# Side-chain swaps in a minibinder for a bacterial DUF2199 protein

Our target is a bacterial DUF2199 domain-containing protein, or possibly one domain of it. The site combines a helical surface with neighbouring strands and loops.

Here is the target: MAFSFRCSCCNEIHEGIPTFGFDAPAIAEWIPENERHKRVDLGSDDCVIDQERFLVRGCIEIPVQGEEQPFIWGAWVDLSQKDFDEWVKAFNLEEREHFGPFAGYLGSRLPGYPDTFNHHVVMHLRNKGTRPFIEVSPSENPLHIEQCGGISHDRLAEIYEIAMHGPRGSDA

And here is our starting design, a 79-residue minibinder: TDVRVYAFYDDDGELEVYVRVSDDDGNPKLVEVIVEKDGDILIVTAIVEIDGELRTYQFTLELDEKNNRYRLIDRELIQ

In silico complex, binder last:
Amino acid sequence: MAFSFRCSCCNEIHEGIPTFGFDAPAIAEWIPENERHKRVDLGSDDCVIDQERFLVRGCIEIPVQGEEQPFIWGAWVDLSQKDFDEWVKAFNLEEREHFGPFAGYLGSRLPGYPDTFNHHVVMHLRNKGTRPFIEVSPSENPLHIEQCGGISHDRLAEIYEIAMHGPRGSDA
Amino acid sequence: TDVRVYAFYDDDGELEVYVRVSDDDGNPKLVEVIVEKDGDILIVTAIVEIDGELRTYQFTLELDEKNNRYRLIDRELIQ
């Protein structure tokens, strides 16, 4: 076990490089709960909303300095219907890396970053058994910079605390 | 267990039906898919095996002519 830190919020030691995931895209959570059964068709790997929004779950992988395993966000990508249907065609194939890549928009708000909702991304299919890889498109957002260059243990601990406990320094 | 169905017409006008099965805790296997078309209604029956146990799902879909694809209107675990 390589990554470990004492959380300043709860004073507990957290160990291991985390994977944080979103059970649903952000826009699904904006739909009133009593309407979701008819408007949101949510599965573990995709979501269709109002027959108009087509989202696929993938991974944003961020290298961690000194570690072999990356930090991973399980996040949602908003795709065109045409590209979503291509992903559907590819789902059961053993080798599917030749589909796409698919341009889309990030459908998740990642704690520890400036607003990531609707950030441009490119989704790359990976062979069966591995969720798609989400490439964060070039921008000044730290998410892109960090995906490219990796993050320190201190930065990962900061993100972990925000994701689990909320911003501690948000008094400003 | 996540069992999902998609149906749409390809560029040649052929109806394509795709069933996806996933389950983080098991080894899902799609055993059989039965498709019955009745006008604008599509009934899809999917038999799935998870760790030796069979489950049968039935989906009712309705044609969305504007988008040339079917939309799910009902999903039922029969057994």
């Amino acid at each position: 076990m390589a990554f470990s830190f004492r959380c300043s919020c709860c004073n507990e030691i957290h160990e291991g490089i985390p994977t944080f995931g979103f059970d649903a895209p952000a826009i699904a959570e904006w739909i009133p709960e009593n309407e979701r059964h008819k408007r949101v068709d949510l599965g573990s790997d995709d979501c269709v909303i109002d027959q108009e929004r087509f989202l696929v779950r993938g991974c944003i992988e961020i290298p961690v300095q000194g570690e072999e395993q990356p930090f991973i966000w399980g996040a949602w990508v908003d795709l065109s219907q045409k590209d979503f249907d291509e992903w559907v065609k590819a789902f059961n194939l053993e080798e599917r890396e030749h589909f796409g890549p698919f341009a889309g928009y990030l459908g998740s708000r990642l704690p520890g970053y400036p607003d990531t909702f609707n950030h441009h991304v490119v989704m790359h299919l990976r062979n069966k058994g591995t969720r798609p890889f989400i490439e964060v498109s070039p921008s000044e957002n730290p998410l892109h910079i960090e995906q490219c260059g990796g993050i320190s243990h201190d930065r990962l601990a900061e993100i972990y605390e925000i994701a689990m406990h909320g911003p501690r320094g948000s008094d400003a | 267990t996540d069992v999902r169905v998609y149906a749409f017409y390809d560029d040649d006008g052929e109806l394509e039906v795709y069933v996806r099965v996933s389950d983080d805790d098991g080894n899902p296997k799609l055993v059989e898919v039965i498709v019955e078309k009745d006008g604008d209604i599509l009934i899809v029956t999917a038999i799935v095996e998870i760790d030796g146990e069979l489950r049968t799902y039935q989906f009712t879909l309705e044609l969305d002519e504007k988008n040339n694809r079917y939309r799910l209107i009902d999903r039922e675990l029969i057994q």

The target's helices present aromatic and hydrophobic residues, F84, W87, V88 and F91, among the polar Q81, D85 and K89. Its strands and loops bring the acidic D41, D45, D46 and E52.

Every structure and outcome you will see is a computational prediction, and none comes from a binding experiment. We compare each candidate with the parent sequence, meaning the best design up to that point. Swaps are always in the binder.

## R4E

Let's begin in the binder's first strand. R4 forms salt bridges with the target's D41 and D46, hydrogen-bonds to the D41 backbone and lies against G43. We reverse its charge with glutamate.

The predicted effect is negative, and the binder can no longer be placed reliably. A carboxylate facing two aspartates probably turns attraction into repulsion.

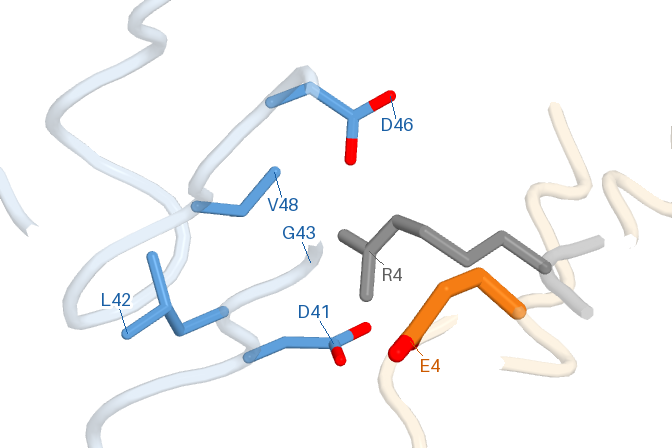
R4E beside the target's D41, G43 and D46, with the old side chain gray, the new one orange and target residues blue. Throughout, dashed lines are the polar contacts of just the one model drawn; a bond that most other predictions lack is treated as absent in the text.

## D2Y

Nearby, the binder's loop residue D2 hydrogen-bonds to both the side chain and backbone of the target's S44. This candidate has tyrosine there.

It is inferior by the score, and its binding arrangement is uncertain. A bulky ring may be a poor substitute for a carboxylate accepting those hydrogen bonds.

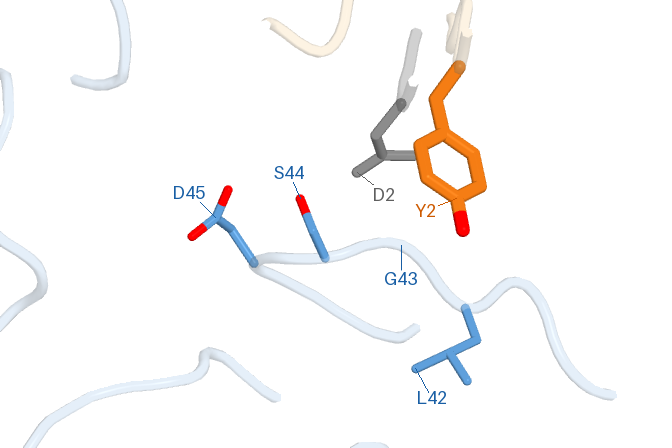
D2Y near the target's G43, S44 and D45.

## R69Q

In the binder's sixth strand, R69 rests against the target's Q81 and pairs its charge with D85. Glutamine is polar too, but shorter and neutral.

We expect a much weaker binder, and no dependable model of the complex emerges. Losing the D85 salt bridge is a plausible cause.

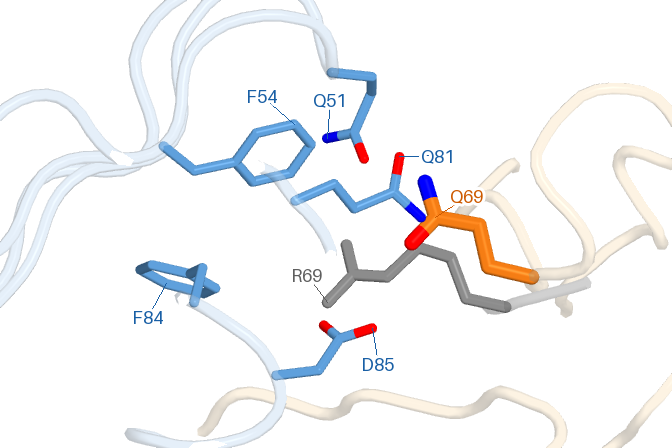
R69Q with the target's Q81, F84 and D85.

## Y18F

Now to the binder's second strand, where Y18 leans on the target's V88 and K89. Phenylalanine removes just the hydroxyl.

By the score, the two are about level. F18 keeps both contacts, suggesting that the hydroxyl adds little. We keep the parent sequence.

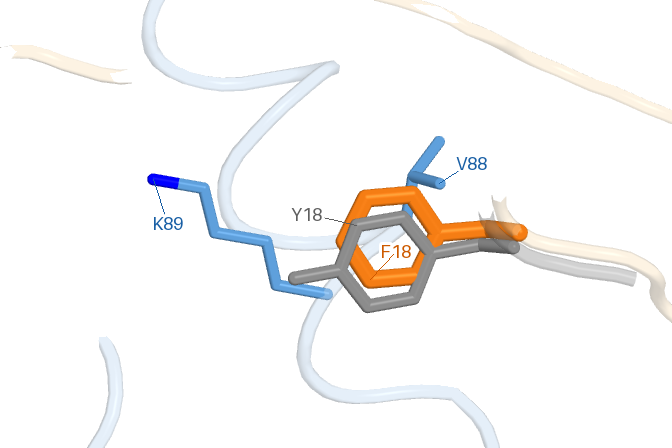
Y18F alongside the target's V88 and K89.

## E16Q

On the same strand, the binder's E16 only grazes the target's K89. We neutralize it with glutamine.

The predicted effect is negligible. Q16 makes no lasting contact with the target, so this position seems peripheral, and E16 stays.

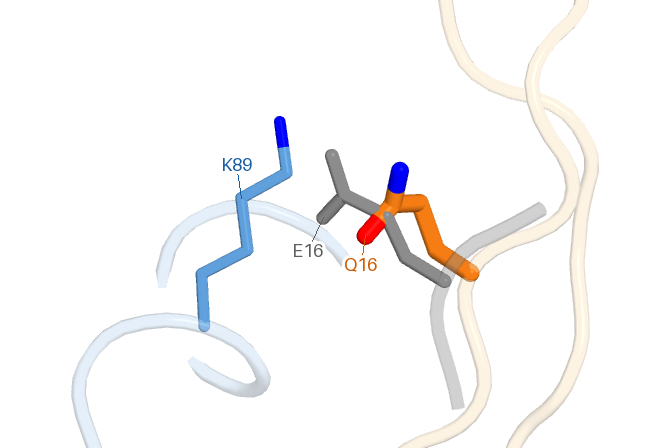
E16Q near the target's K89.

## R4K

Back to the binder's R4, with its salt bridges to the target's D41 and D46. This time we put in lysine.

Expected binding is essentially unchanged. K4 loses the G43 contact but retains both salt bridges and the hydrogen bond to the D41 backbone. Positive charge apparently matters more than arginine's particular shape. We stay with R4.

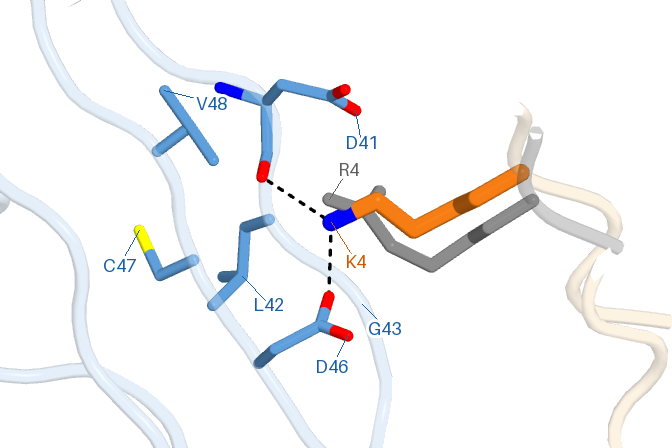
R4K facing the target's D41, G43 and D46.

## S22R

The binder's S22 sits in a loop and hydrogen-bonds to the target's S44. We replace it with the much longer arginine.

This candidate is far superior by the score and becomes the parent sequence. R22 gives up that hydrogen bond but reaches the target's D45 to form a salt bridge, while the binder's Y6 gains contact with D46. The new charge pair probably outweighs the cost of approaching the target's positive R131.

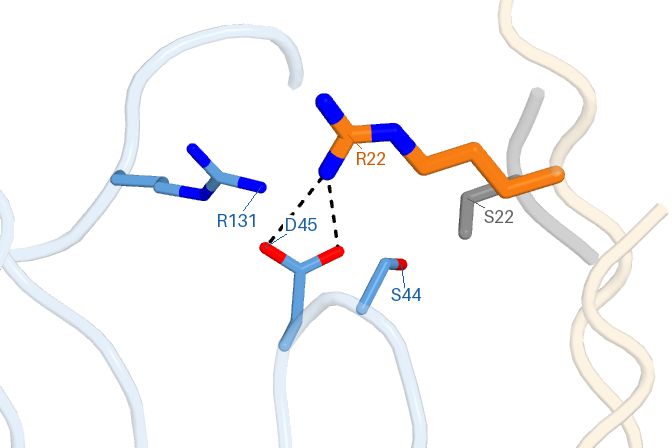
S22R with the target's S44, D45 and R131.

## F8N

In the binder's first strand, F8 lies across the target's helical residues D85, V88 and K89. The swap is to asparagine.

The predicted effect is strongly negative, leaving the binder's position in doubt. A small amide may be unable to cover the helix as a flat ring does.

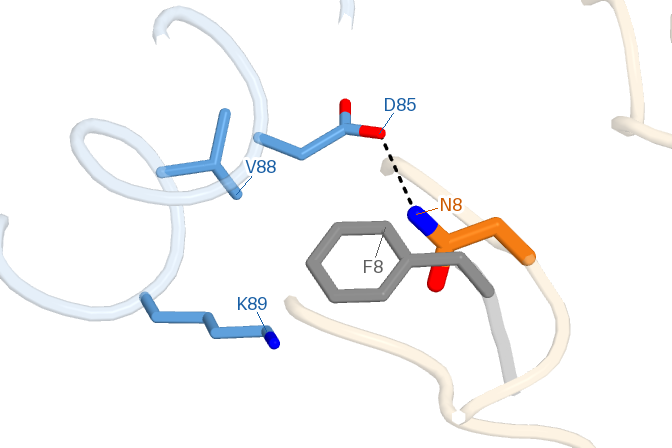
F8N beside the target's D85, V88 and K89.

## Y6M

The binder's Y6 hydrogen-bonds to the target's D46 and nestles among V48, F84, V88 and F91. What happens with methionine?

It is expected to be a far weaker binder. M6 still touches V48, F84 and V88 but loses D46 and F91, and a new contact between the binder's R69 and the target's F54 does not compensate. Tyrosine likely suits this spot because it serves both sides: a ring for the hydrophobic patch and a hydroxyl for the acid.

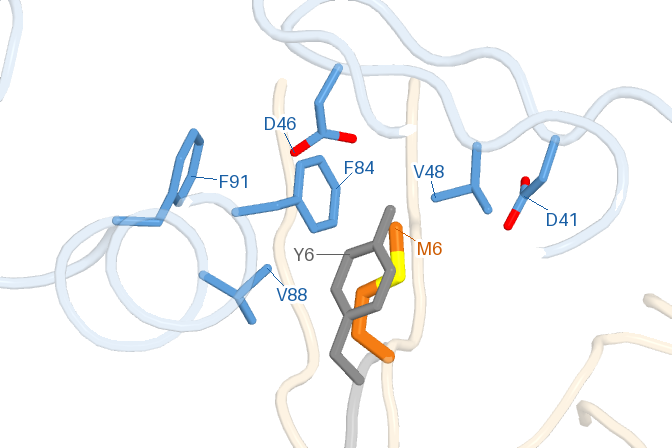
Y6M among the target's D46, V48, F84, V88 and F91.

## R20L

In the current parent sequence, R20 on the second strand touches the target's F91 and forms a salt bridge with D45. Here it becomes leucine.

The predicted effect is strongly positive, and we carry the swap forward. L20 settles against the target's W87 and F91. The gain comes even though its own salt bridge disappears, as does one between the binder's R75 and the target's D41. My reading is that this aromatic surface prefers a nonpolar partner, while R22 already attends to D45.

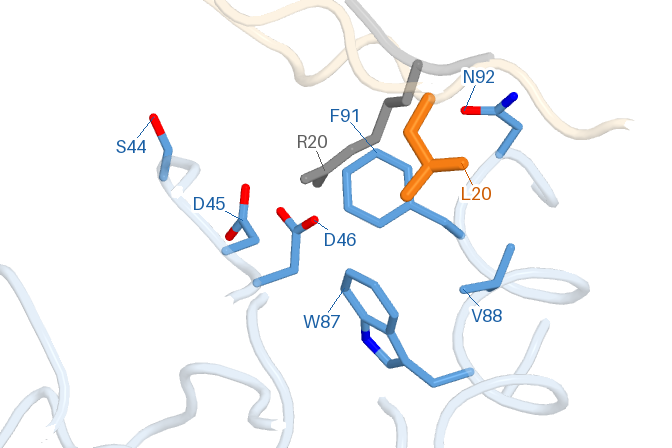
R20L with the target's D45, W87 and F91.

## D2E/N67H

Here two binder loops change together. D2, which hydrogen-bonds to the target's S44 but lies near the like charges of D45 and D46, becomes glutamate. N67, whose backbone hydrogen-bonds to the target's Q81, becomes histidine.

The pair is superior by the score and joins the parent sequence. E2 preserves the S44 bonds and is no longer close to D46. H67 contacts the target's Q51 and E52, hydrogen-bonding to the latter. Less repulsion or the new contacts could explain the gain, and we cannot credit either swap alone.

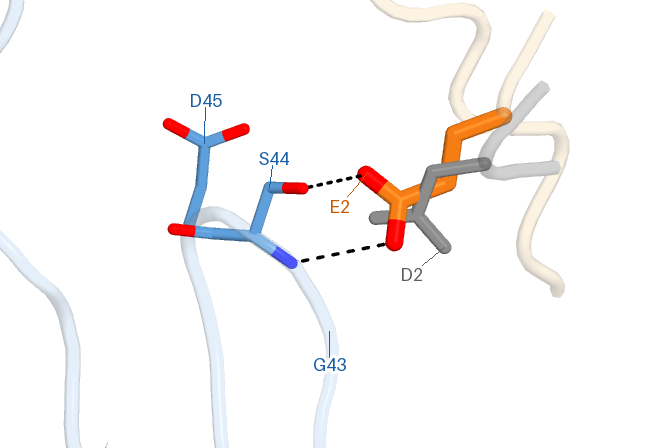
D2E next to the target's G43, S44 and D45.

## F8L/L20V

Now we shrink two hydrophobic binder residues. F8 covers the target's D85, V88 and K89, and L20 touches W87 and F91.

We expect a weaker binder. L8 keeps the same partners, but V20 no longer reaches W87. The binder's Y6 also loses some contacts, and its V21 loses a backbone hydrogen bond to the target's N92. The smaller side chains may loosen the fit, though their separate effects are unknown.

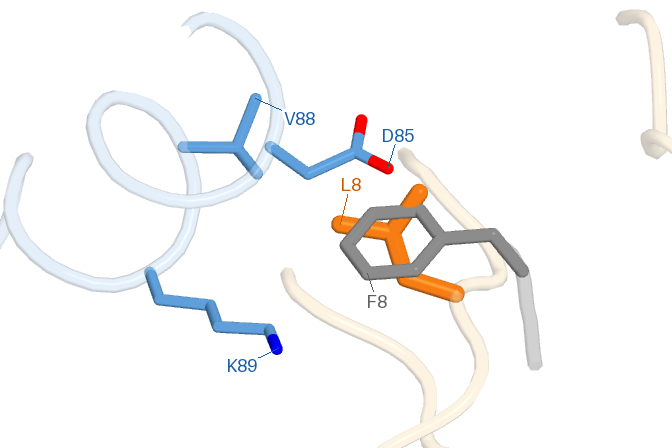
F8L against the target's D85, V88 and K89.

## F8H/E16D

This candidate puts histidine in place of the binder's F8, over the target's D85, V88 and K89. It also shortens E16, which just brushes K89, to aspartate.

The score hardly moves, so neither swap is kept. H8 touches only D85, and D16 has no steady partner. Contacts gained elsewhere, including the binder's R22 with the target's F91, may offset the losses. A ring at position 8 seems acceptable even without reaching V88 and K89.

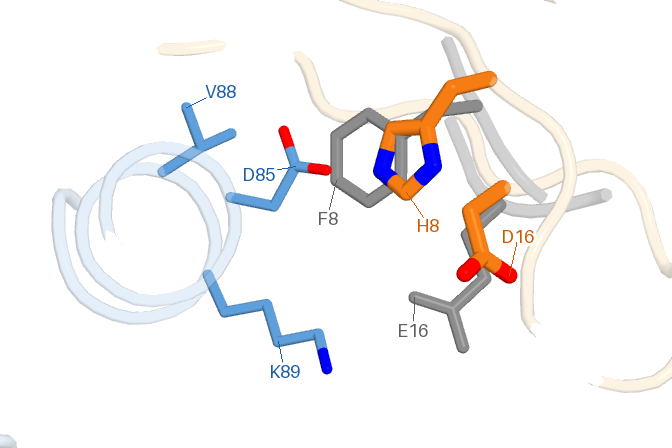
F8H/E16D near the target's D85, V88 and K89.

## R4Y

The binder's R4 still bridges the target's D41 and D46 and touches G43. We now try tyrosine.

The candidate is inferior by the score. Y4 retains only G43, and the binder's E2 loses part of its hold on the target's G43 and S44, although R22 picks up a salt bridge to D46. Taken with the glutamate and lysine results, this suggests that position 4 needs a positive charge.

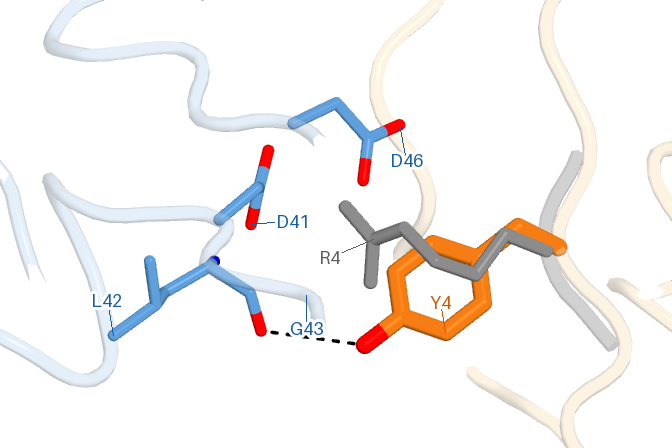
R4Y beside the target's D41, G43 and D46.

## F8Y

We return to the binder's F8, lying on the target's D85, V88 and K89, and add a hydroxyl.

The predicted effect is neutral, and F8 remains. Like histidine, Y8 contacts only D85. Ring shape may be what the tolerated residues share, but the contacts alone do not explain the pattern.

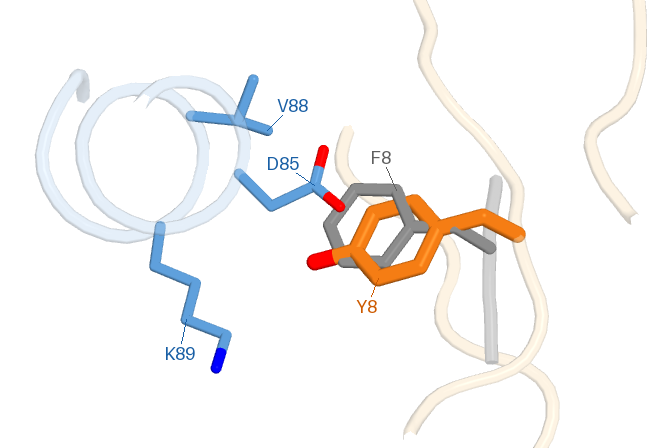
F8Y with the target's D85, V88 and K89.

## Y18I/R69W

The binder's Y18, against the target's V88 and K89, becomes isoleucine. Its R69, which touches F54 and Q81 and forms a salt bridge with D85, becomes tryptophan.

Together they give what is expected to be a weaker binder. I18 keeps both partners. W69 hydrogen-bonds to the target's Q51 and touches F54, Q81, F84 and D85, yet it cannot form the salt bridge. The binder also loses its H67 bond to E52 and its V21 bond to N92. The missing charge would fit the R69Q result, but isoleucine may contribute too.

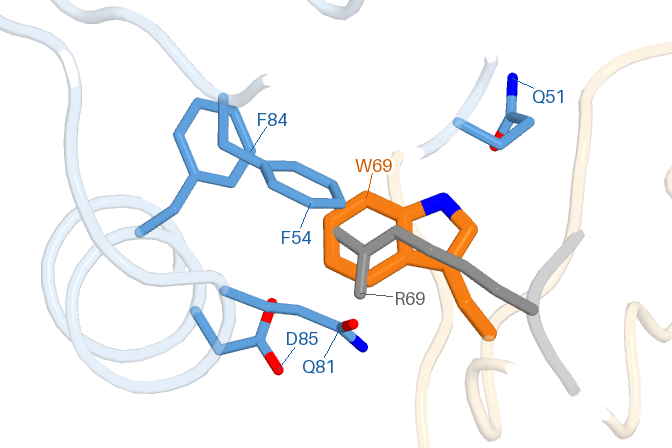
R69W among the target's Q51, F54, Q81, F84 and D85.

## V19Q/K66S

The binder's V19, in the second strand, hydrogen-bonds through its backbone to the target's N92. Its loop residue K66 forms a salt bridge with E52. They become glutamine and serine.

Here the predicted effect is negative. Q19 keeps the backbone bond, but neighbouring V21 loses its own bond to N92, and S66 has no stable target contact. A lost charge pair, a disturbed strand or both could be responsible.

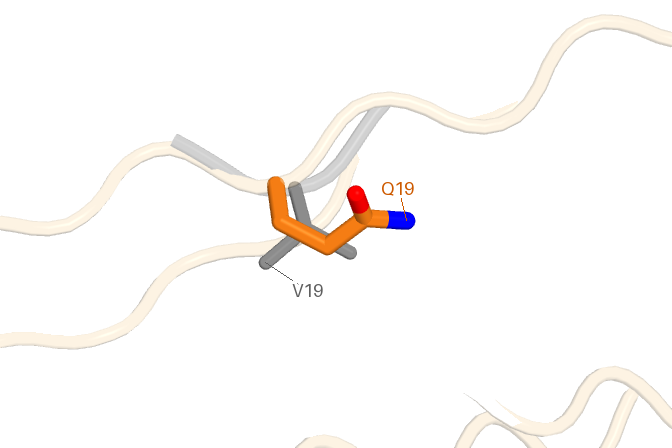
V19Q, with no target residue close enough to be drawn.

## What this target wants from a binder

Our best design carries D2E/R20L/S22R/N67H. It is far superior to the start by the score, and its interface is predicted with confidence.

Its sequence is: TEVRVYAFYDDDGELEVYVLVRDDDGNPKLVEVIVEKDGDILIVTAIVEIDGELRTYQFTLELDEKHNRYRLIDRELIQ

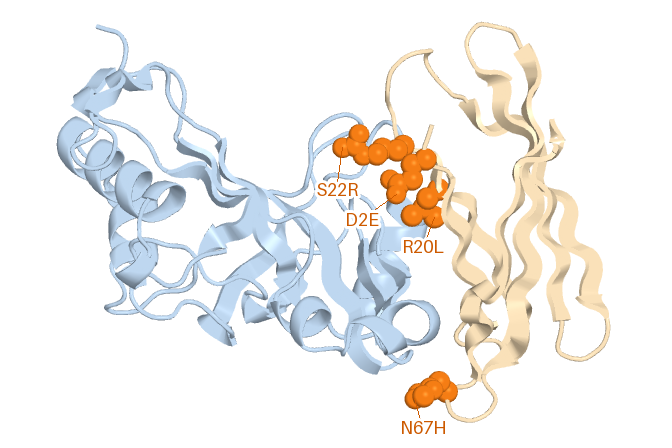
The final complex, with the target pale blue, the binder pale orange and side chains that differ from the start as orange spheres.

The predictions favor positive binder residues facing the target's acids: arginine or lysine at 4 for D41 and D46, arginine at 22 for D45, and arginine at 69 for D85. Lysine at 66 may help at E52, though it was never swapped alone.

Along the target's helices, they favor tyrosine at binder position 6, reaching D46 as well as F84 and V88, and leucine at 20 against W87 and F91. Position 8 accepts several rings, and 18 takes tyrosine or phenylalanine. The backbone at 19 and 21 bonds to the target's N92. At the edges, the binder's E2 and H67 are favored as a pair, hydrogen-bonding to the target's S44 and E52, while position 16 appears to matter little.

The same predictions argue against removing the positive charge at binder positions 4 or 69, putting a bulky ring at 2, or trading the rings at 6 and 8 for methionine and asparagine, respectively. Nor do they reward every salt bridge: beside the target's aromatic patch, leucine is expected to serve much better than arginine.